# A nanobody against a Streptomycetaceae peptidoglycan binding-like domain-containing protein

Target sequence: MPTLPKAVRAAAVTGAALAAVALAGPAQASTSAGYVAYGDSGTAVKCVQIAVNASNVQGDITVDGIWGARTETAVKTFQLINIWGVDPVHGDPIFLTADGVVGPYTGDVMLRYIADNASGWKSTCAAALPTTH

Starting nanobody: QLQLVESGGGLVQAGGSLRLSCTASGSTINMGWFRQGPGKEREFVAYIIIVNGYTYYADSVKGRFTISRDNAKNTLYLQMNSLKSEDTAVYYCAARSLVLGLAYEVWGKGTRVTVSS

A model of the two together, with the target as the first chain:
């Protein structure tokens, strides 16, 4: 039934019998979510701010959904300190690039901290943040 | 001029345990253990993010080795249990530190571990 884009319009039809079943599926991380960076606003930026706070690598920043200078500095610090994981071939740590841009690798690490320490935001942020899978 | 000094290496029988220590002379953001066995390339063992305590392990040591840190002593530990002959290596402590906003790596001289069968 190819009638509406899934993200927005499906939520708007919640009064019909169809919507409840379609909305019951598990939330999935999105490889198609755009990169998040300086000057952006909205839910993806709130997720970035929540993740930075949940990682406990620096003092908390305001979760206002507005990516300004404080969010920029906090993301660069987050990227400098964290690793994405361990290289499956050589076993070496894979460090993030401290560029202040939330791409799929940074998004993976952010969602990990959200799942651990801000789990009420897990579904929302899995949809909003770019991830590798 | 961060310096890392390892200790605790030695000879141990297979199935035994050993604890390695690494004392840092200054602040670190991340620390870890690496090892180089006879005729092999250096390989990753374990890693810890100092500020939040998150840890990472090579698959070959998961469940047997535990990395930890005593912040008051500025000392990193590697508890090695259920040791195998394949664990025979020189074990190196490594750390990342920040100087003027730039990360750099420092390595210790290593401590030898020999696991006899």
């Amino acid at each position: 039934m190819p009638t509406l884009p899934k993200a927005v319009r499906a939520a708007a039809v919640t009064g019909a019998a169809l919507a409840a079943v379609a909305l019951a599926g598990p939330a999935q991380a999105s490889t198609s979510a755009g990169y998040v960076a300086y000057g952006d606003s909205g839910t993806a930026v709130k997720c970035v701010q929540i993740a930075v706070n949940a990682s406990n690598v620096q003092g908390d920043i305001t979760v206002d959904g507005i990516w300004g200078a404080r969010t920029e500095t906090a993301v660069k610090t987050f990227q400098l300190i964290n690793i994405w994981g361990v290289d499956p071939v050589h076993g070496d740590p894979i460090f993030l690039t401290a560029d202040g841009v939330v791409g799929p690798y940074t998004g993976d690490v952010m969602l990990r901290y959200i799942a651990d320490n801000a789990s009420g935001w897990k579904s929302t942020c899995a949809a909003a943040l770019p991830t590798t899978h | 001029q961060l310096q890392l000094v390892e200790s605790g290496g030695g000879l141990v029988q297979a199935g035994g345990s050993l604890r390695l220590s690494c004392t840092a002379s200054g602040s670190t953001i991340n620390m870890g253990w690496f090892r180089q066995g006879p005729g092999k390339e250096r390989e990753f063992v374990a890693y810890i993010i100092i500020v939040n305590g998150y840890t990472y392990y090579a698959d070959s040591v998961k469940g047997r080795f535990t990395i930890s840190r005593d912040n008051a002593k500025n000392t990193l530990y590697l508890q090695m249990n259920s040791l195998k002959s394949e664990d025979t290596a020189v074990y190196y402590c490594a750390a990342r530190s920040l100087v003027l906003g730039l990360a750099y790596e420092v390595w210790g001289k290593g401590t030898r571990v020999t696991v006899s069968s």

The site combines helical target residues (S55, L80, I81, R112, Y113, D116, N117) with loops (N56, V57, N82, I83) and strands (G85, V86, G91, D92, P93, F95). Every structure and outcome here is computed, and none has been measured. Both chains are numbered sequentially, without an antibody scheme, and residues belong to the binder unless marked as the target's.

In the starting model, CDR2 faces target S55, V57, N82, I83 and the helix bearing target Y113. CDR1 meets target I81, CDR3 reaches target L80 and F95, and framework residues F34 and F44 cover the strands. Each variant is built on the best design so far, the incumbent, and compared with it.

## CDR2 and its partners around the target's helices and loops

With I50→V/Y54→N, both in CDR2, computed binding goes down. Position 50 has no lasting target contact in either form. Y54 lies against target Y113 and hydrogen-bonds to target D116, whereas the shorter N54 only hydrogen-bonds to target Y113. Y56 also loses its bond to target R112. The missing tyrosine is the likelier cause, though the pair does not isolate it.

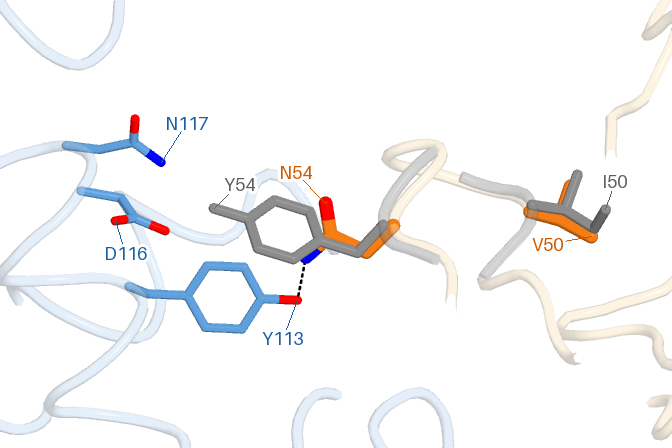
Y54→N/I50→V near target Y113, D116 and N117, with old side chains gray, new ones orange and target residues blue. Throughout, dashed lines are the polar contacts of just the one model drawn; the text goes by what most predictions agree on, which may be fewer bonds.

Y54→R/R96→M comes out far behind in the prediction. R54 keeps the contact with target Y113 and forms a salt bridge with target D116, but sits near the similarly positive target R112. In CDR3, position 96 trades target F95 for target I83, and the nanobody shifts. Repulsion may offset the salt bridge.

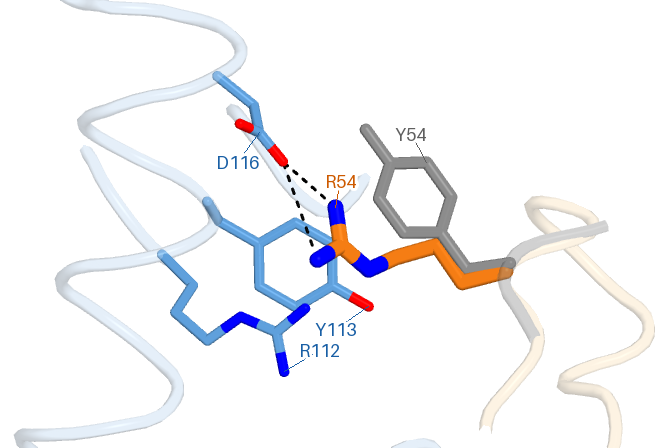
Y54→R beside target R112, Y113 and D116, with the old binder overlaid on the new pose.

I49→R/V51→E is predicted to weaken binding greatly. In the incumbent, I49 rests on target N82 and V51 on target V57. The variant cannot be placed reliably, so its contacts are unknown. Long, charged side chains are costly to shield from water and may fit poorly here.

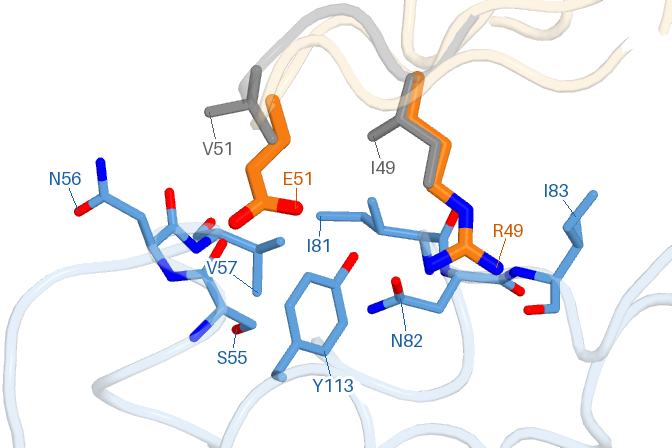
I49→R/V51→E overlaid on the earlier pose, near target V57, I81 and N82.

V51→A/N52→D is predicted to be harmful. A51 touches target N56 instead of target V57. N52 hydrogen-bonds to target Y113 and the backbone of target S55, while D52 keeps the former and swaps the latter for bonds to target N56. F44 and Y47 lose strand contacts, which suggests that the local rearrangement has costs farther away.

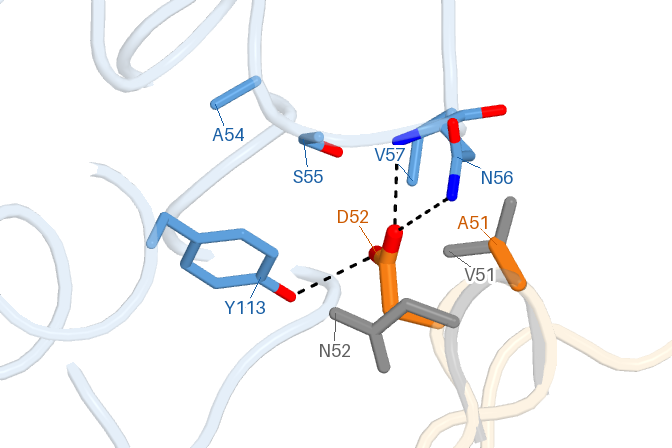
N52→D/V51→A near target S55, N56, V57 and Y113, with the old binder overlaid on the new pose.

N52→Y/Y56→F comes out behind in the prediction. Y52 reaches target Y113 and N117 but gives up the backbone bond to target S55, and V51 leaves target V57. F56 lies against target I83, G85 and R112, yet has no hydroxyl to bond with that arginine. The added packing apparently does not repay these losses.

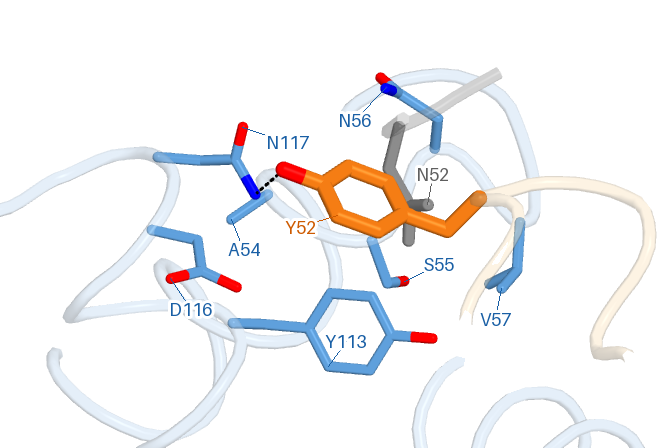
N52→Y among target S55, Y113 and N117.

Computed binding goes down sharply with Y47→N/Y54→R, and no dependable complex emerges. Y47, at the start of CDR2, spans target I83, P93 and F95 in the incumbent, while Y54 covers target Y113. Removing both rings plausibly loosens separate parts of the interface at once.

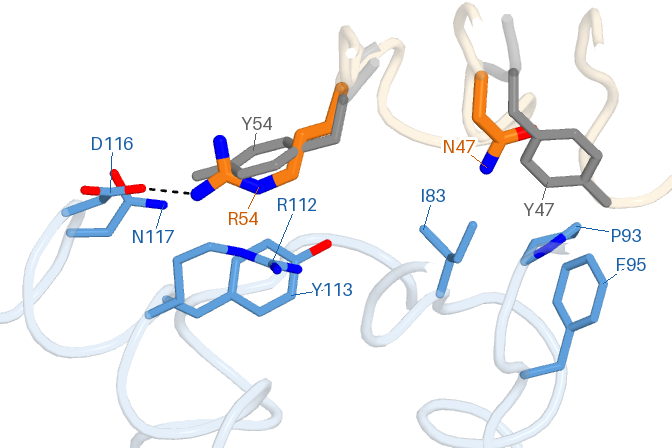
Y54→R/Y47→N with target I83, P93, F95, R112, Y113 and D116.

V51→N/N52→I is predicted to weaken binding. N51 exchanges packing against target V57 for hydrogen bonds to the backbone of target S55 and N56. I52 touches target Y113, but its side chain cannot hydrogen-bond. Reversing the polar and nonpolar roles of these neighbors seems to disturb the wider fit, since contacts with target L80, G91 and P93 are also lost.

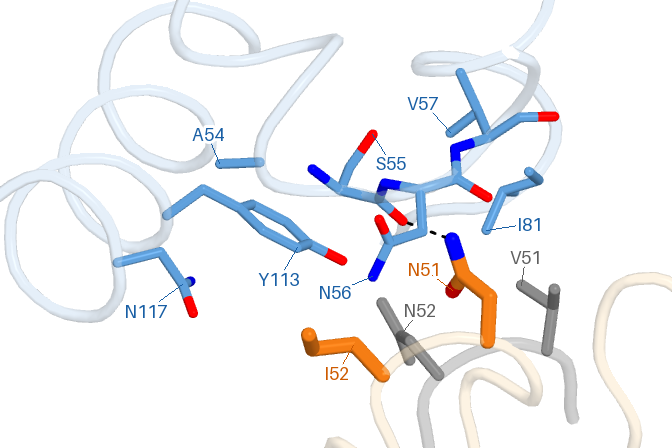
N52→I/V51→N beside target S55, N56, V57 and Y113.

Y54→F/G101→R comes out far behind in the prediction. F54 stays against target Y113 but lacks the hydroxyl that bonds to target D116, and the bond from Y56 to target R112 goes too. Position 101 in CDR3 only grazes target L80, before and after. The hydroxyl may matter, but so may the loop flexibility that glycine allows.

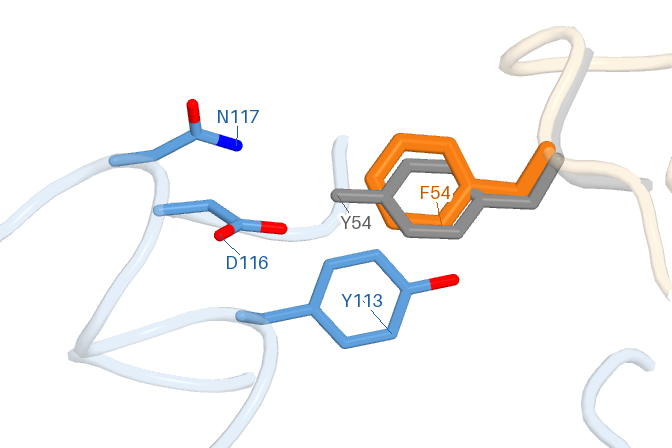
Y54→F next to target Y113, D116 and N117.

For N52→R/E105→Y, computed binding goes down steeply. The long R52 hydrogen-bonds to target N117 and the backbone of target A54, in place of asparagine's bonds. I49 and V51 come off target N82 and V57, perhaps displaced by its bulk. In CDR3, Y105 settles on target F95, which E105 only brushes, while Y47 loses that contact.

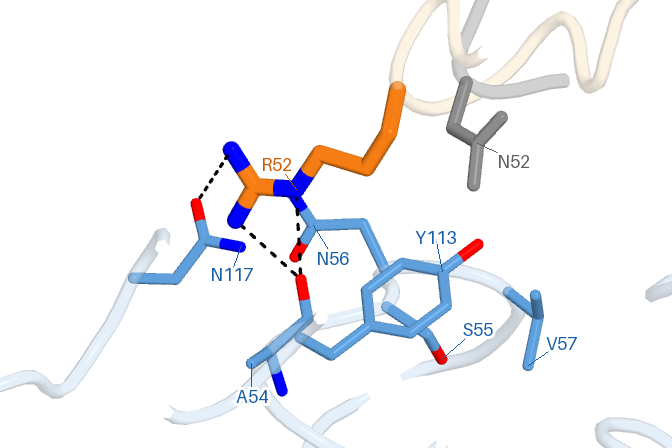
N52→R near target A54, S55, Y113 and N117.

## The patch around target I81 and V57

N30→W/R96→H is predicted to be harmful against the incumbent, still the starting design. N30 in CDR1 hydrogen-bonds to the backbone of target I81. W30 instead joins position 96 on target F95, while F44 and Y47 lose strand contacts. The large ring may compete for surface that is already covered.

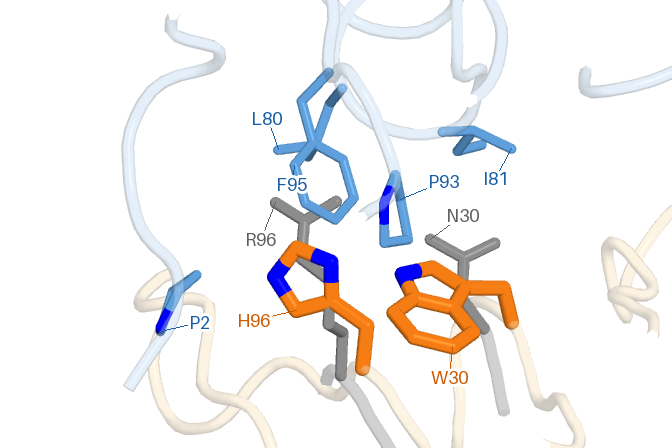
N30→W/R96→H with target L80, I81, P93 and F95.

The CDR1 pair I29→L/N30→M comes out behind in the prediction. I29 only skims target L80, whereas both new side chains lean on target I81. The hydrogen bond to that residue's backbone disappears, as does the contact of V51 with target V57. Nonpolar packing seems a poor substitute for a polar partner here.

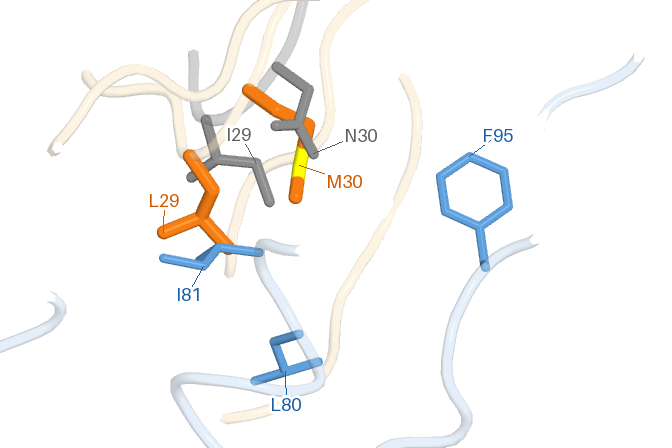
N30→M/I29→L beside target L80, I81 and F95.

With I49→V/V51→Q, computed binding goes down. The shorter V49 scarcely reaches target N82, on which I49 rests. Q51 keeps target V57 and adds target I81, but L98 leaves target L80. Looser packing at 49 and extra length at 51 are both possible causes.

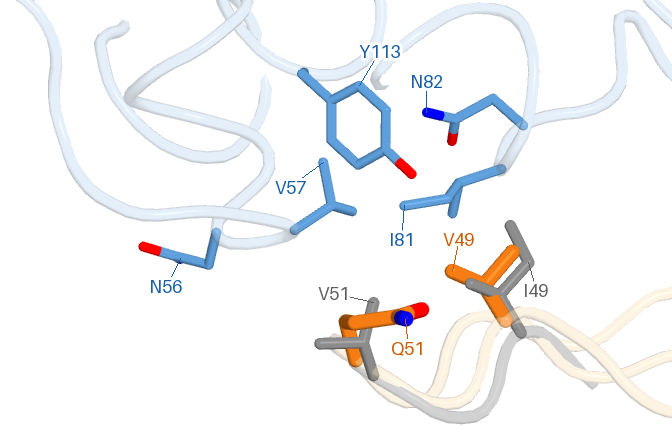
V51→Q/I49→V near target V57, I81 and N82.

V51→W/Y56→M is predicted to be very harmful, and the model finds no trustworthy placement. Tryptophan may be too large for valine's space beside target V57. Methionine, meanwhile, cannot reproduce the hydroxyl bond from Y56 to target R112.

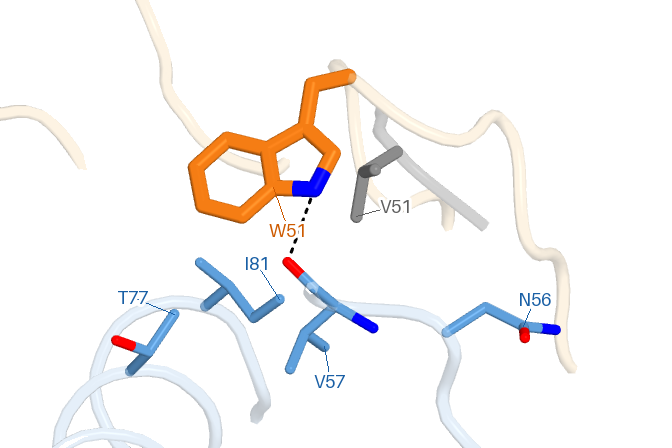
V51→W with target N56, V57, T77 and I81.

## The CDR3 loop and the CDR2 face

S97→R/L102→E is predicted to strengthen binding, and this variant becomes the incumbent. Neither CDR3 position holds a persistent target contact, before or after, and Y47 loses target P93. The contacts do not explain the gain, although the new charges could influence the loop's shape.

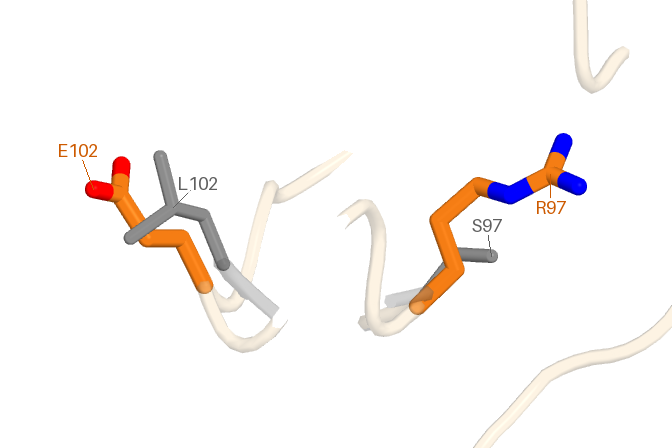
S97→R/L102→E, with the old binder overlaid on the new pose and no target residue near enough to draw.

Y47→M/V51→S comes out ahead of that incumbent in the prediction, so both replacements are kept. The flexible, nonpolar M47 retains tyrosine's contact with target I83 but not with target F95. The small S51 still rests on target V57, and F44 loses target G91. No new contact accounts for the gain, and neither replacement can be credited alone.

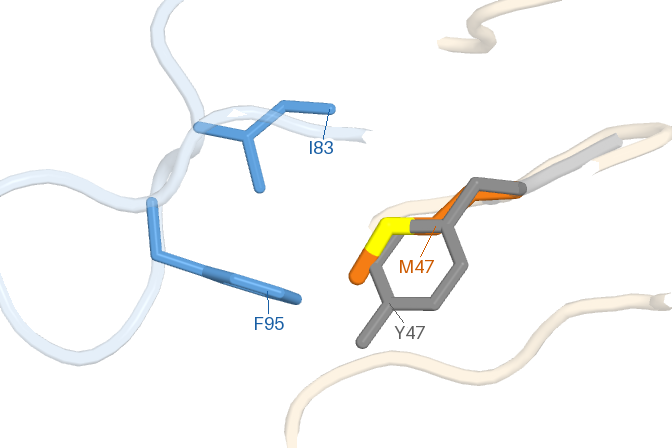
Y47→M beside target I83 and F95.

## The interface as a whole

The best design overall carries Y47→M/V51→S/S97→R/L102→E. It comes out ahead of the start in the prediction, with a confidently modelled interface.

Final nanobody: QLQLVESGGGLVQAGGSLRLSCTASGSTINMGWFRQGPGKEREFVAMIIISNGYTYYADSVKGRFTISRDNAKNTLYLQMNSLKSEDTAVYYCAARRLVLGEAYEVWGKGTRVTVSS

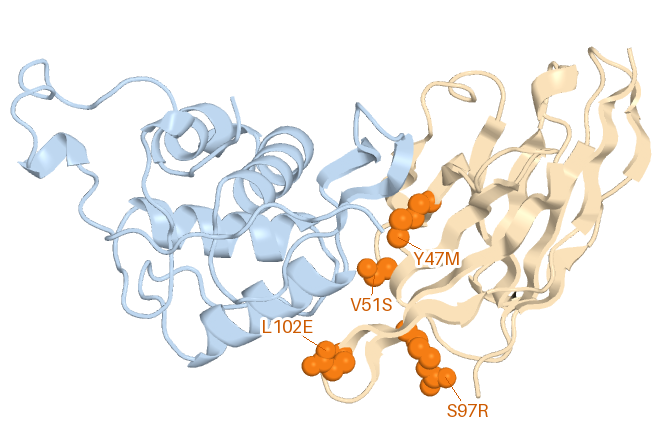
The final complex, with the target pale blue, the binder pale orange and side chains that differ from the start as orange spheres.

The predictions favor short polar side chains facing the target's backbone: N30 at target I81, and N52 at target S55 with a further bond to target Y113. They favor tyrosine at 54 and 56, where the rings cover target Y113 and I83 and the hydroxyls bond to target D116 and R112.

The preferred packing places nonpolar F34 and F44 on the strands, M47 on target I83, I49 on target N82 and L98 on target L80. I29 rests on target I81, and R96 lies on target F95 while bonding to the backbone of target L80. Position 51 appears to suit a compact side chain that still reaches target V57. Position 47 needs neither a ring nor a contact with target P93, and R97 with E102 is favored without any steady target contact.

The predictions disfavor bulky or charged residues at 51 and 52, large nonpolar ones at 30, and loss of the tyrosines at 54 and 56, even when new contacts appear. Because the replacements all come in pairs, each preference for a single position remains an inference.